Client: The target is a class I SAM-dependent methyltransferase from Bacillota, or perhaps one domain of it: MNEIFRQIPLYRFIMFCNETTMDKVVLDCGAGGNCPPLSLFSEYGYKTHGIEFDINQLKEANMYADEKNQDLNIEHGDMRYLKFEDETFSFVYSYNSVFHMRKEDVLKSINEMKRVLKPRGLILKIWKYCIKKLGY

The starting binder is an antibody Fv: VH: EVQLVESGGGVVQPGRSLRLSCAASGFTIGDSVTHWVRQAPGRGLEWVAVIGAGSNKKHYVDSVKGRFTISRDNSKNTLYLQMNSLRAEDTAVYFCASDDGEEPPFINYWGQGTLVTVSS VL: DIQMTQSPSSLSASVGDRVTITCRASQSTSNPLNWYQQKPGKAPNLLIFADDNLQSGVPSRFSGSGSGTEFTLTISSLQPEDFAAYYCLQELIKSYTFGQGTRLEIK

Predicted structure:
């Protein structure tokens, strides 16, 4: 029970998701790292998908999933350009995934998360970020 | 400079197998999303297969599922397409294509292609 | 699966003409769309990425627009070197779909 204690909002989010009648299909934007939260969703029977831009964090998440015999469907990608159809996911979240993004890129990422979310789906966004000025 | 160079094309009989190679330089193939795209003579482009960056995720067009396998060897910086049970409709120029691991992750680099002819 | 339909399938135009090529998706999607140029006997080259972003080194006479189900590529003043086939591509994580192509012939 690793970093999850510091991520109480994610535990509350999955509880809210569990209370819905929506299909159990979830997307994690920024899904990398050595203890991916999608592993918990998978244990609750969710069909999981994840997008991670940092190759090293992606490899860490896949190693973790392999050790647990889970297929989390975490792939390389850019959350500003989600390669999913509109209204694909019942649940979408991004947690601590947008550090040092420009304001325009943050907005584009939010719009993409909303685009792929089904009507009446649940979304969680908790970011600690520095918005950099346009032109870097 | 990013370069992709395909090899292994040729003339084969239906039902036989062939392996294509794509040597990459100027980027790390394991850190990029790489594809095979084909073009039958006088026809349009058709996407065939993809292998994901930093993962073992593979996806195929329906017409080749179960017959073709995309793979890579990171030590040789090389992408492969194993083509089994070849059919006449597989006759095409096969291109290797990649996003080189940079943002945004869209196909931006192409090889020159290698011709595969399946005929009796 | 999404089908991408390009129109026209072929087009003849004169140097200096404005040319428009359209791709339509069979299902409603707002996914970014890319445009490629392929000259005879050559590999494709990226012209436009994510609907309207001009790739580095591509002349400014090329522009892209659109969203949802309809996307366009425009050449504002056709040049002799623009004789080529043009393709749209929609990239989805599990499948990548090209339009059938448009042959542009210079009169």
């Amino acid at each position: 029970m690793n970093e999850i204690f510091r991520q109480i909002p994610l535990y509350r989010f999955i509880m809210f998701c569990n209370e819905t009648t929506m299909d159990k299909v979830v997307l994690d934007c920024g899904a990398g790292g050595n203890c991916p939260p999608l592993s918990l969703f998978s244990e609750y029977g969710y069909k999981t998908h994840g997008i991670e831009f940092d190759i090293n964090q992606l490899k860490e998440a896949n190693m973790y999933a392999d050790e647990k015999n889970q297929d989390l469907n975490i792939e390389h990608g850019d959350m500003r350009y989600l390669k999913f159809e509109d209204e694909t996911f019942s649940f979408v979240y991004s947690y601590n995934s947008v550090f040092h993004m420009r304001k325009e890129d943050v907005l584009k990422s939010i719009n993409e998360m909303k685009r792929v979310l089904k009507p009446r789906g649940l979304i969680l966004k908790i970011w600690k970020y520095c918005i950099k000025k346009l032109g870097y | 400079e990013v370069q992709l160079v395909e090899s292994g094309g040729g003339v084969v009989q239906p039902g036989r197998s062939l392996r294509l190679s794509c040597a990459a330089s100027g980027f790390t193939i394991g850190d990029s999303v790489t594809h095979w795209v084909r073009q039958a003579p006088g026809r349009g482009l058709e996407w065939v297969a993809v292998i994901g960056a930093g993962s073992n995720k593979k996806h195929y067009v329906d017409s080749v599922k179960g017959r073709f396998t995309i793979s890579r060897d990171n030590s040789k910086n090389t992408l492969y397409l194993q083509m089994n049970s070849l059919r006449a409709e597989d006759t095409a120029v096969y291109f290797c294509a990649s996003d080189d691991g940079e943002e945004p992750p869209f196909i931006n680099y192409w090889g020159q292609g290698t011709l595969v002819t399946v005929s009796s | 699966d999404i089908q991408m339909t390009q129109s026209p399938s072929s087009l003849s135009a004169s140097v200096g003409d404005r040319v428009t090529i359209t791709c339509r998706a069979s299902q409603s999607t707002s996914n970014p769309l890319n445009w490629y140029q392929q000259k005879p006997g050559k590999a494709p080259n990226l012209l436009i990425f994510a609907d309207d972003n001009l790739q580095s080194g591509v002349p400014s006479r090329f522009s892209g627009s659109g969203s949802g189900t309809e996307f366009t590529l425009t050449i504002s003043s056709l040049q002799p070197e623009d004789f080529a086939a043009y393709y749209c591509l929609q990239e989805l994580i599990k499948s990548y779909t090209f339009g059938q192509g448009t042959r542009l012939e210079i009169k």

How does it sit?

Consultant: All structures and outcomes here are computed, not measured. Numbering is sequential along each chain; H: and L: mark the antibody's heavy and light chains, and unprefixed residues are the target's. CDR-H1 and CDR-H2 meet the helix bearing Ile55, Lys59 and Asn62, and CDR-H2 also reaches Asp71, Asn73 and Glu75. CDR-H3 and the light chain gather around the loop from Asp78 to Asp86.

Client: What does H:D31G + L:S30A do? H:Asp31 lies against Ile55 and forms a salt bridge with Lys59, while L:Ser30 has a backbone hydrogen bond with Asp86.

Consultant: Predicted binding is greatly reduced, and no reliable placement emerges. Glycine cannot keep the salt bridge, a plausible cause, though neither replacement is tested alone.

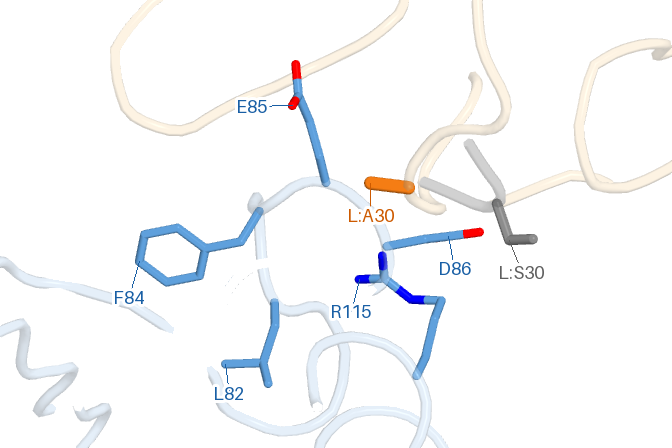
L:S30A near Glu85, Asp86 and Arg115, with the old side chain gray, the new one orange and target residues blue. These views use one predicted model apiece and draw its polar contacts as dashes; the discussion ignores those that don't recur across predictions.

Client: And L:T29H + L:N31H + L:I93Q? L:Thr29 and L:Asn31 only graze the area around Asp86. L:Ile93 contacts Glu75 and Phe84 and bonds to Lys83, backbone to backbone.

Consultant: Predicted binding is essentially unchanged. L:His29 meets Asp86, L:His31 meets Arg115, and L:Gln93 trades Glu75 for packing against Lys83. The backbone bond survives, which may explain the tolerance.

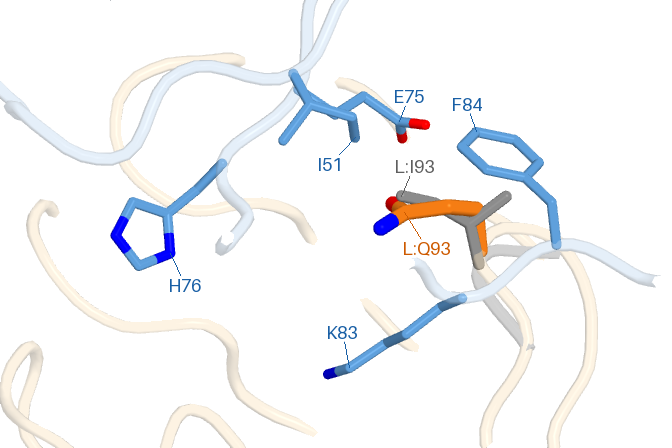
L:I93Q beside Glu75, Lys83 and Phe84.

Client: What about H:P105H + L:N31D + L:Y96E? H:Pro105 rests on Asp78 and hydrogen-bonds to Lys83 through its backbone. L:Asn31 skims the Asp86 area, and L:Tyr96 brushes Lys83.

Consultant: This is predicted to be severely damaging, leaving the binding position uncertain. Losing proline may loosen CDR-H3, and L:Asp31 could repel Glu85 and Asp86.

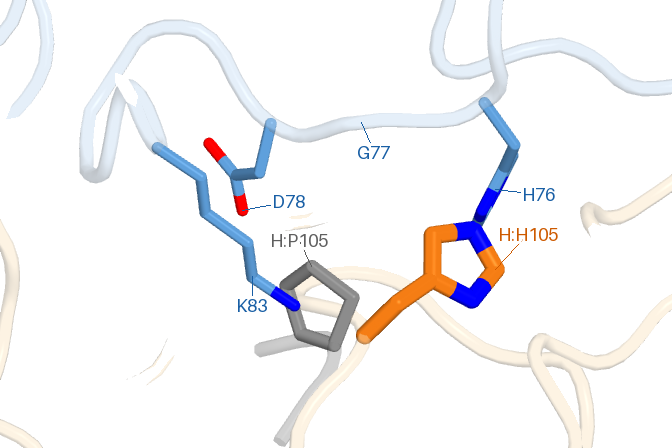
H:P105H laid onto the earlier design's pose, near His76, Asp78 and Lys83.

Client: Take L:N31A + L:A50P + L:L92W. L:Asn31 is marginal, L:Ala50 sits against Tyr81, and L:Leu92 covers Phe84 and Glu85.

Consultant: Expect a weaker binder. L:Ala31 stays marginal, yet L:Pro50 adds a backbone hydrogen bond with Tyr81, L:Trp92 extends to Lys83, and L:Asp51 pairs with Lys108. These gains don't explain the decline.

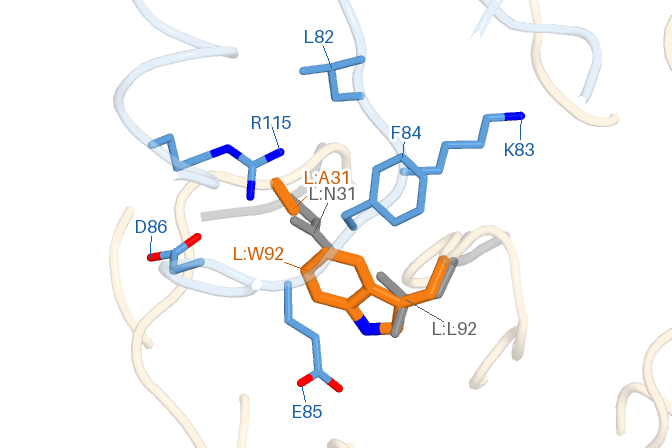
L:L92W and L:N31A near Lys83, Phe84, Glu85 and Arg115.

Client: How does H:G54E + H:P105Q + L:L92E fare? H:Gly54 has a backbone hydrogen bond with Asn62, H:Pro105 engages Asp78 and Lys83, and L:Leu92 lies on Phe84 and Glu85.

Consultant: Predicted binding is sharply reduced, with no dependable docking. L:Glu92 would face the like charge of Glu85, and the proline is again missing; either could contribute.

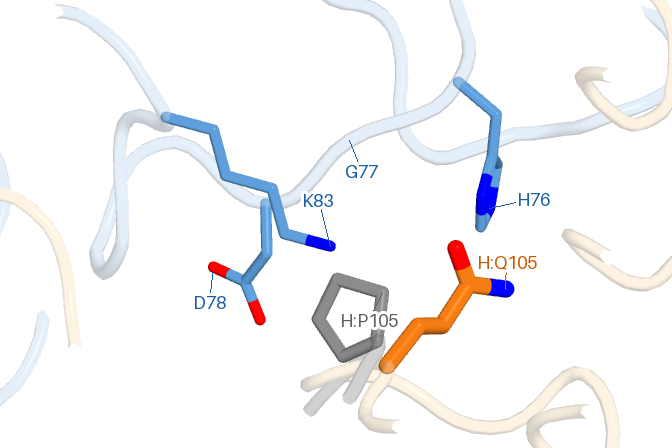
H:P105Q laid onto the earlier design's pose, near Gly77, Asp78 and Lys83.

Client: And H:G54V + L:N31V? The glycine has its bond to Asn62, and the asparagine only faint contacts.

Consultant: Predicted binding is improved, making this the best design so far. H:Val54 exchanges that bond for packing against Ile55, Leu58, Lys59 and Asn62, while L:Val31 stays peripheral. H:Ser55 takes over from H:His59 in hydrogen-bonding to Glu75. A compact hydrophobic group on the helix is the likelier benefit, though it isn't isolated.

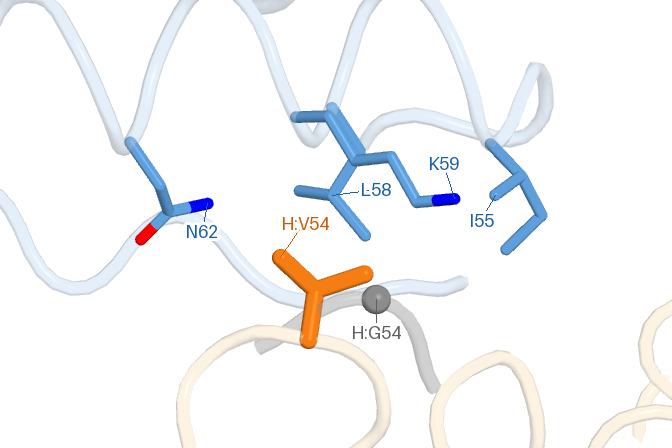
H:G54V beside Ile55, Leu58, Lys59 and Asn62.

Client: Building on that, what does H:G101I do? This CDR-H3 glycine hardly reaches His76.

Consultant: It is predicted to be advantageous and is carried forward. H:Ile101 has no consistent target contact, but H:Asp99 gains a salt bridge with Lys83. The effect may be indirect, with a branched residue restricting the loop's shape.

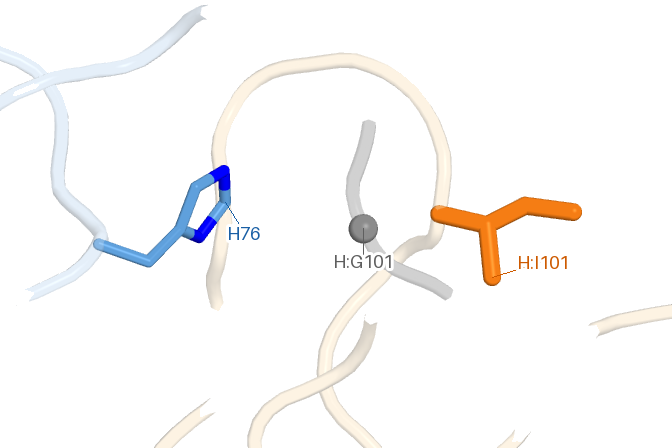
H:G101I near His76.

Client: Then H:D99E + H:E102N? H:Asp99 holds that bridge, and H:Glu102 grazes Phe53.

Consultant: This is expected to be a stronger binder and becomes the best design so far. H:Glu99 keeps the bridge, H:Asn102 still grazes Phe53, and H:Ile101 now meets Ile55. However, H:Glu103 loses its salt bridge with Arg80, H:Pro105 leaves Asp78, and L:Ser30 leaves Arg115. Glutamate's longer reach or the loop's lower negative charge may help.

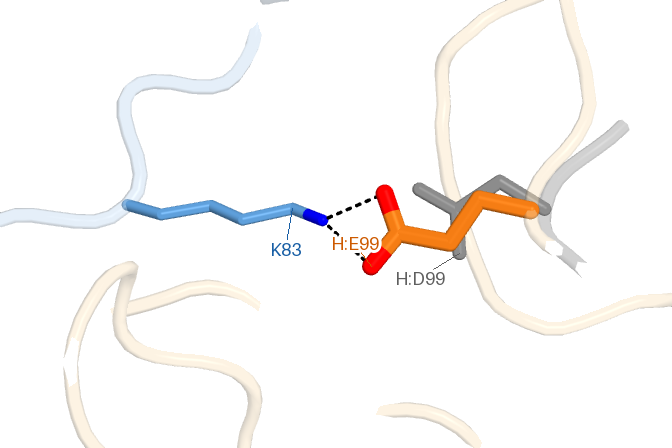
H:D99E beside Lys83.

Client: What about L:P32K + L:I93A? L:Pro32 rests on Tyr81 and Leu82; L:Ile93 has its Glu75 and Phe84 contacts and backbone bond.

Consultant: The pair is predicted to be tolerated, without gain, and is not kept. L:Lys32 retains the packing and pairs with Glu112, but approaches the positive Arg115. L:Ala93 keeps only the backbone bond. Gains and losses may cancel.

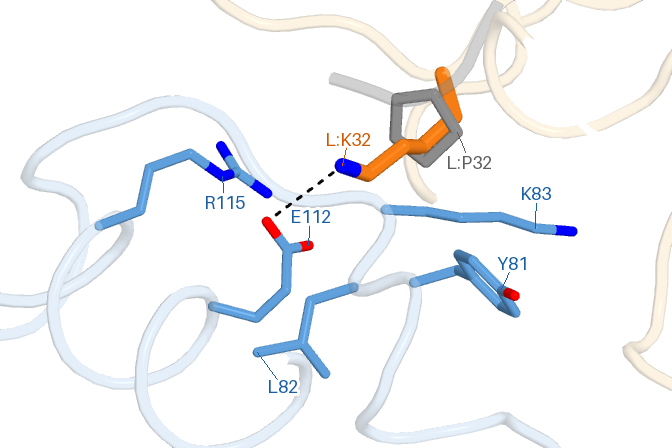
L:P32K among Tyr81, Leu82, Glu112 and Arg115.

Client: And L:S30Y, where the serine's backbone bonds with Asp86?

Consultant: Predicted binding stays about level, so serine remains. L:Tyr30 preserves the bond and leans on Asp86 and Arg115, while L:Val31 loses contact with Glu85. Extra bulk here apparently buys little.

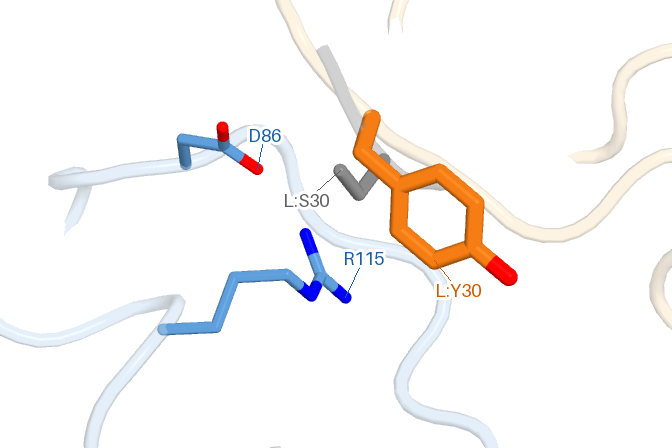
L:S30Y beside Asp86 and Arg115.

Client: How about L:I93L + L:Y96T? The isoleucine contacts Glu75, Phe84 and the Lys83 backbone; the tyrosine brushes Lys83.

Consultant: Again, predicted binding is effectively unchanged. L:Leu93 keeps those contacts and adds packing on Lys83, while L:Thr96 falls out of reach. Glutamine, alanine and leucine all preserve the backbone bond at L:93, suggesting side-chain identity matters little there.

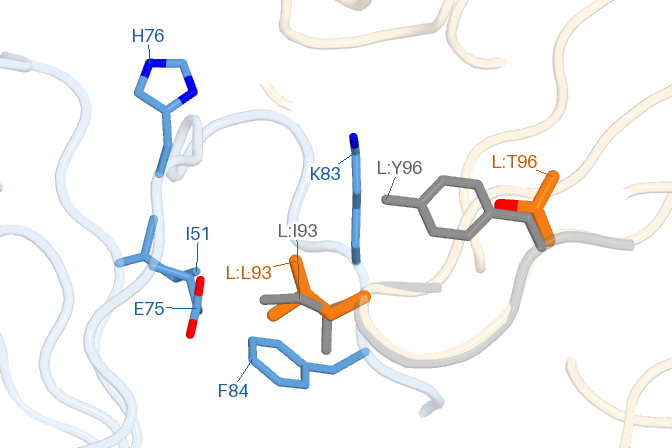
L:I93L and L:Y96T near Glu75, Lys83 and Phe84.

Client: What happens in the H:S55P + L:Y96I trial? H:Ser55 hydrogen-bonds to Glu75, and L:Tyr96 has its faint Lys83 contact.

Consultant: A far weaker binder is expected. H:Pro55 touches Asn62 instead of Glu75, H:Lys57 also leaves Glu75, and H:Pro105 shifts off His76 and Gly77. L:Ile96 makes no lasting contact. Since the tyrosine seemed dispensable before, I suspect proline distorts CDR-H2 and weakens its hold on Glu75.

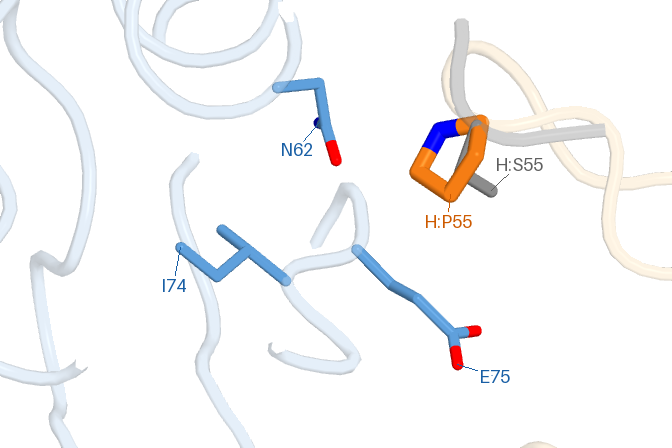
H:S55P near Asn62, Ile74 and Glu75.

Client: And H:V54W + L:A50I? H:Val54 sits against Leu58, Lys59 and Asn62, and L:Ala50 against Tyr81.

Consultant: These are predicted to be damaging. H:Trp54 keeps Lys59 and has a backbone bond with Asn62, but loses Leu58; L:Ile50 still meets Tyr81. The salt bridge from H:Asp31 to Lys59 and the bond from L:Ser30 to Asp86 disappear. Either larger side chain might push the antibody out of position.

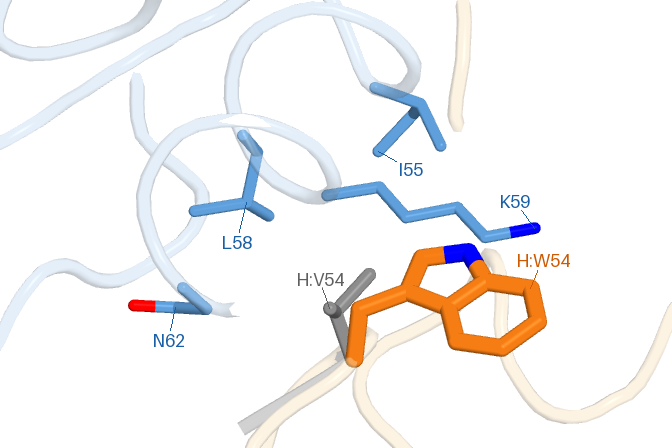
H:V54W beside Ile55, Leu58, Lys59 and Asn62.

Client: What of H:G52K + L:D51N + L:L92R? H:Gly52 scarcely touches Glu75, L:Asp51 has no regular partner, and L:Leu92 covers Phe84 and Glu85.

Consultant: Predicted binding is improved, and all are carried forward. H:Lys52 forms a salt bridge with Glu75, which H:Ser55 and H:Lys57 release. L:Arg92 trades its packing for a salt bridge with Glu85. L:Asn51 stays clear of the target, while L:Asn53 gains a hydrogen bond with Tyr81. Matching the acidic side chains probably helps, though the credit cannot be divided.

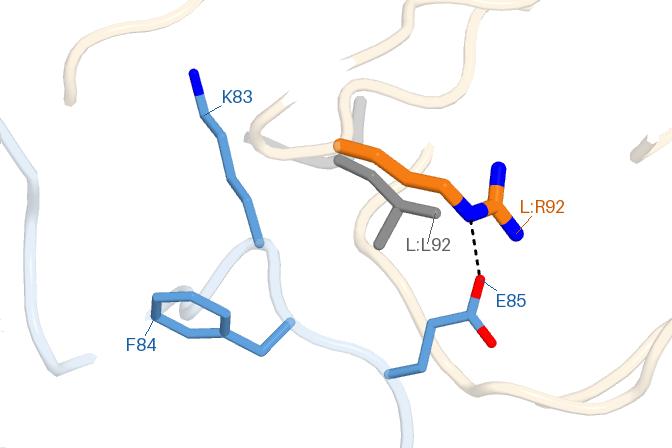
L:L92R beside Lys83, Phe84 and Glu85.

Client: And H:D100A + H:N102D? H:Asp100 just brushes His76, as H:Asn102 does Phe53.

Consultant: They are predicted to be tolerated, with no advantage. Both positions remain marginal; H:Pro105 regains Asp78, and L:Asn53 loses its bond with Tyr81. Moving a charge between such peripheral sites seems to matter little.

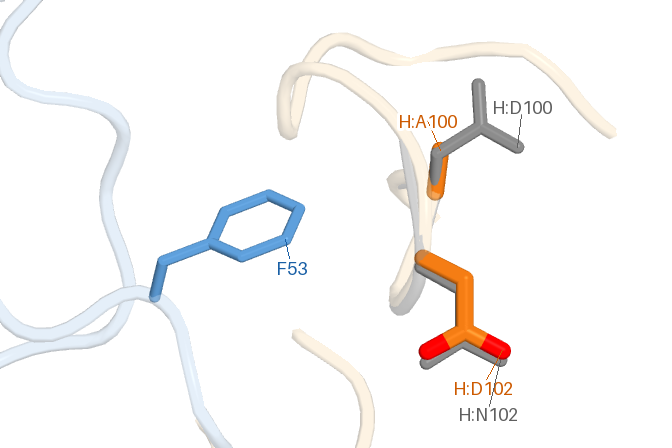
H:N102D and H:D100A near Phe53.

Client: Which design is best overall?

Consultant: The one carrying H:G52K + H:G54V + H:D99E + H:G101I + H:E102N + L:N31V + L:D51N + L:L92R. Its modelled interface is confident, and it is expected to be a much stronger binder than the start: VH: EVQLVESGGGVVQPGRSLRLSCAASGFTIGDSVTHWVRQAPGRGLEWVAVIKAVSNKKHYVDSVKGRFTISRDNSKNTLYLQMNSLRAEDTAVYFCASEDINEPPFINYWGQGTLVTVSS VL: DIQMTQSPSSLSASVGDRVTITCRASQSTSVPLNWYQQKPGKAPNLLIFANDNLQSGVPSRFSGSGSGTEFTLTISSLQPEDFAAYYCLQERIKSYTFGQGTRLEIK

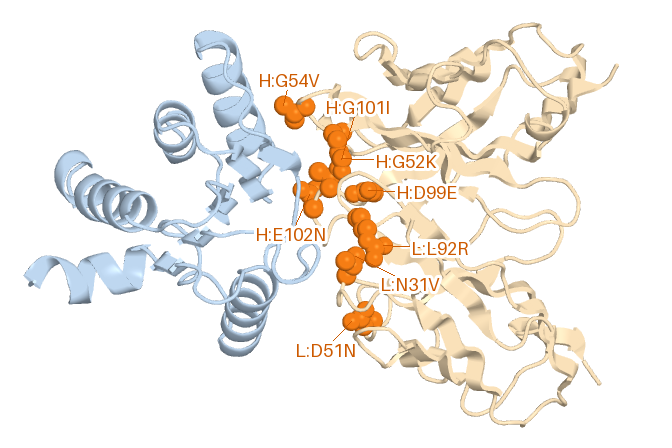
The whole final complex, with the target pale blue, the binder pale orange and side chains differing from the start as orange spheres.

Client: So what does this target want from a binder?

Consultant: The predictions favor complementary charges: acidic H:Asp31 for Lys59, H:Glu99 and L:Glu91 for Lys83, and basic H:Lys57 for Asp71, H:Lys52 for Glu75 and L:Arg92 for Glu85. They also favor branched hydrophobic residues at the helix, H:Val54 against Leu58 and H:Ile101 against Ile55. Tyr81 is enclosed by rings, including H:Pro104, H:Phe106, L:Pro32 and L:Phe49, alongside the small L:Ala50. L:93 accepts varied side chains.

The predictions argue against removing H:Asp31 or H:Pro105, proline at H:55, tryptophan at H:54, larger residues at L:50, and acids facing Glu85 and Asp86. Each warning comes from combined replacements, so the individual blame remains an inference.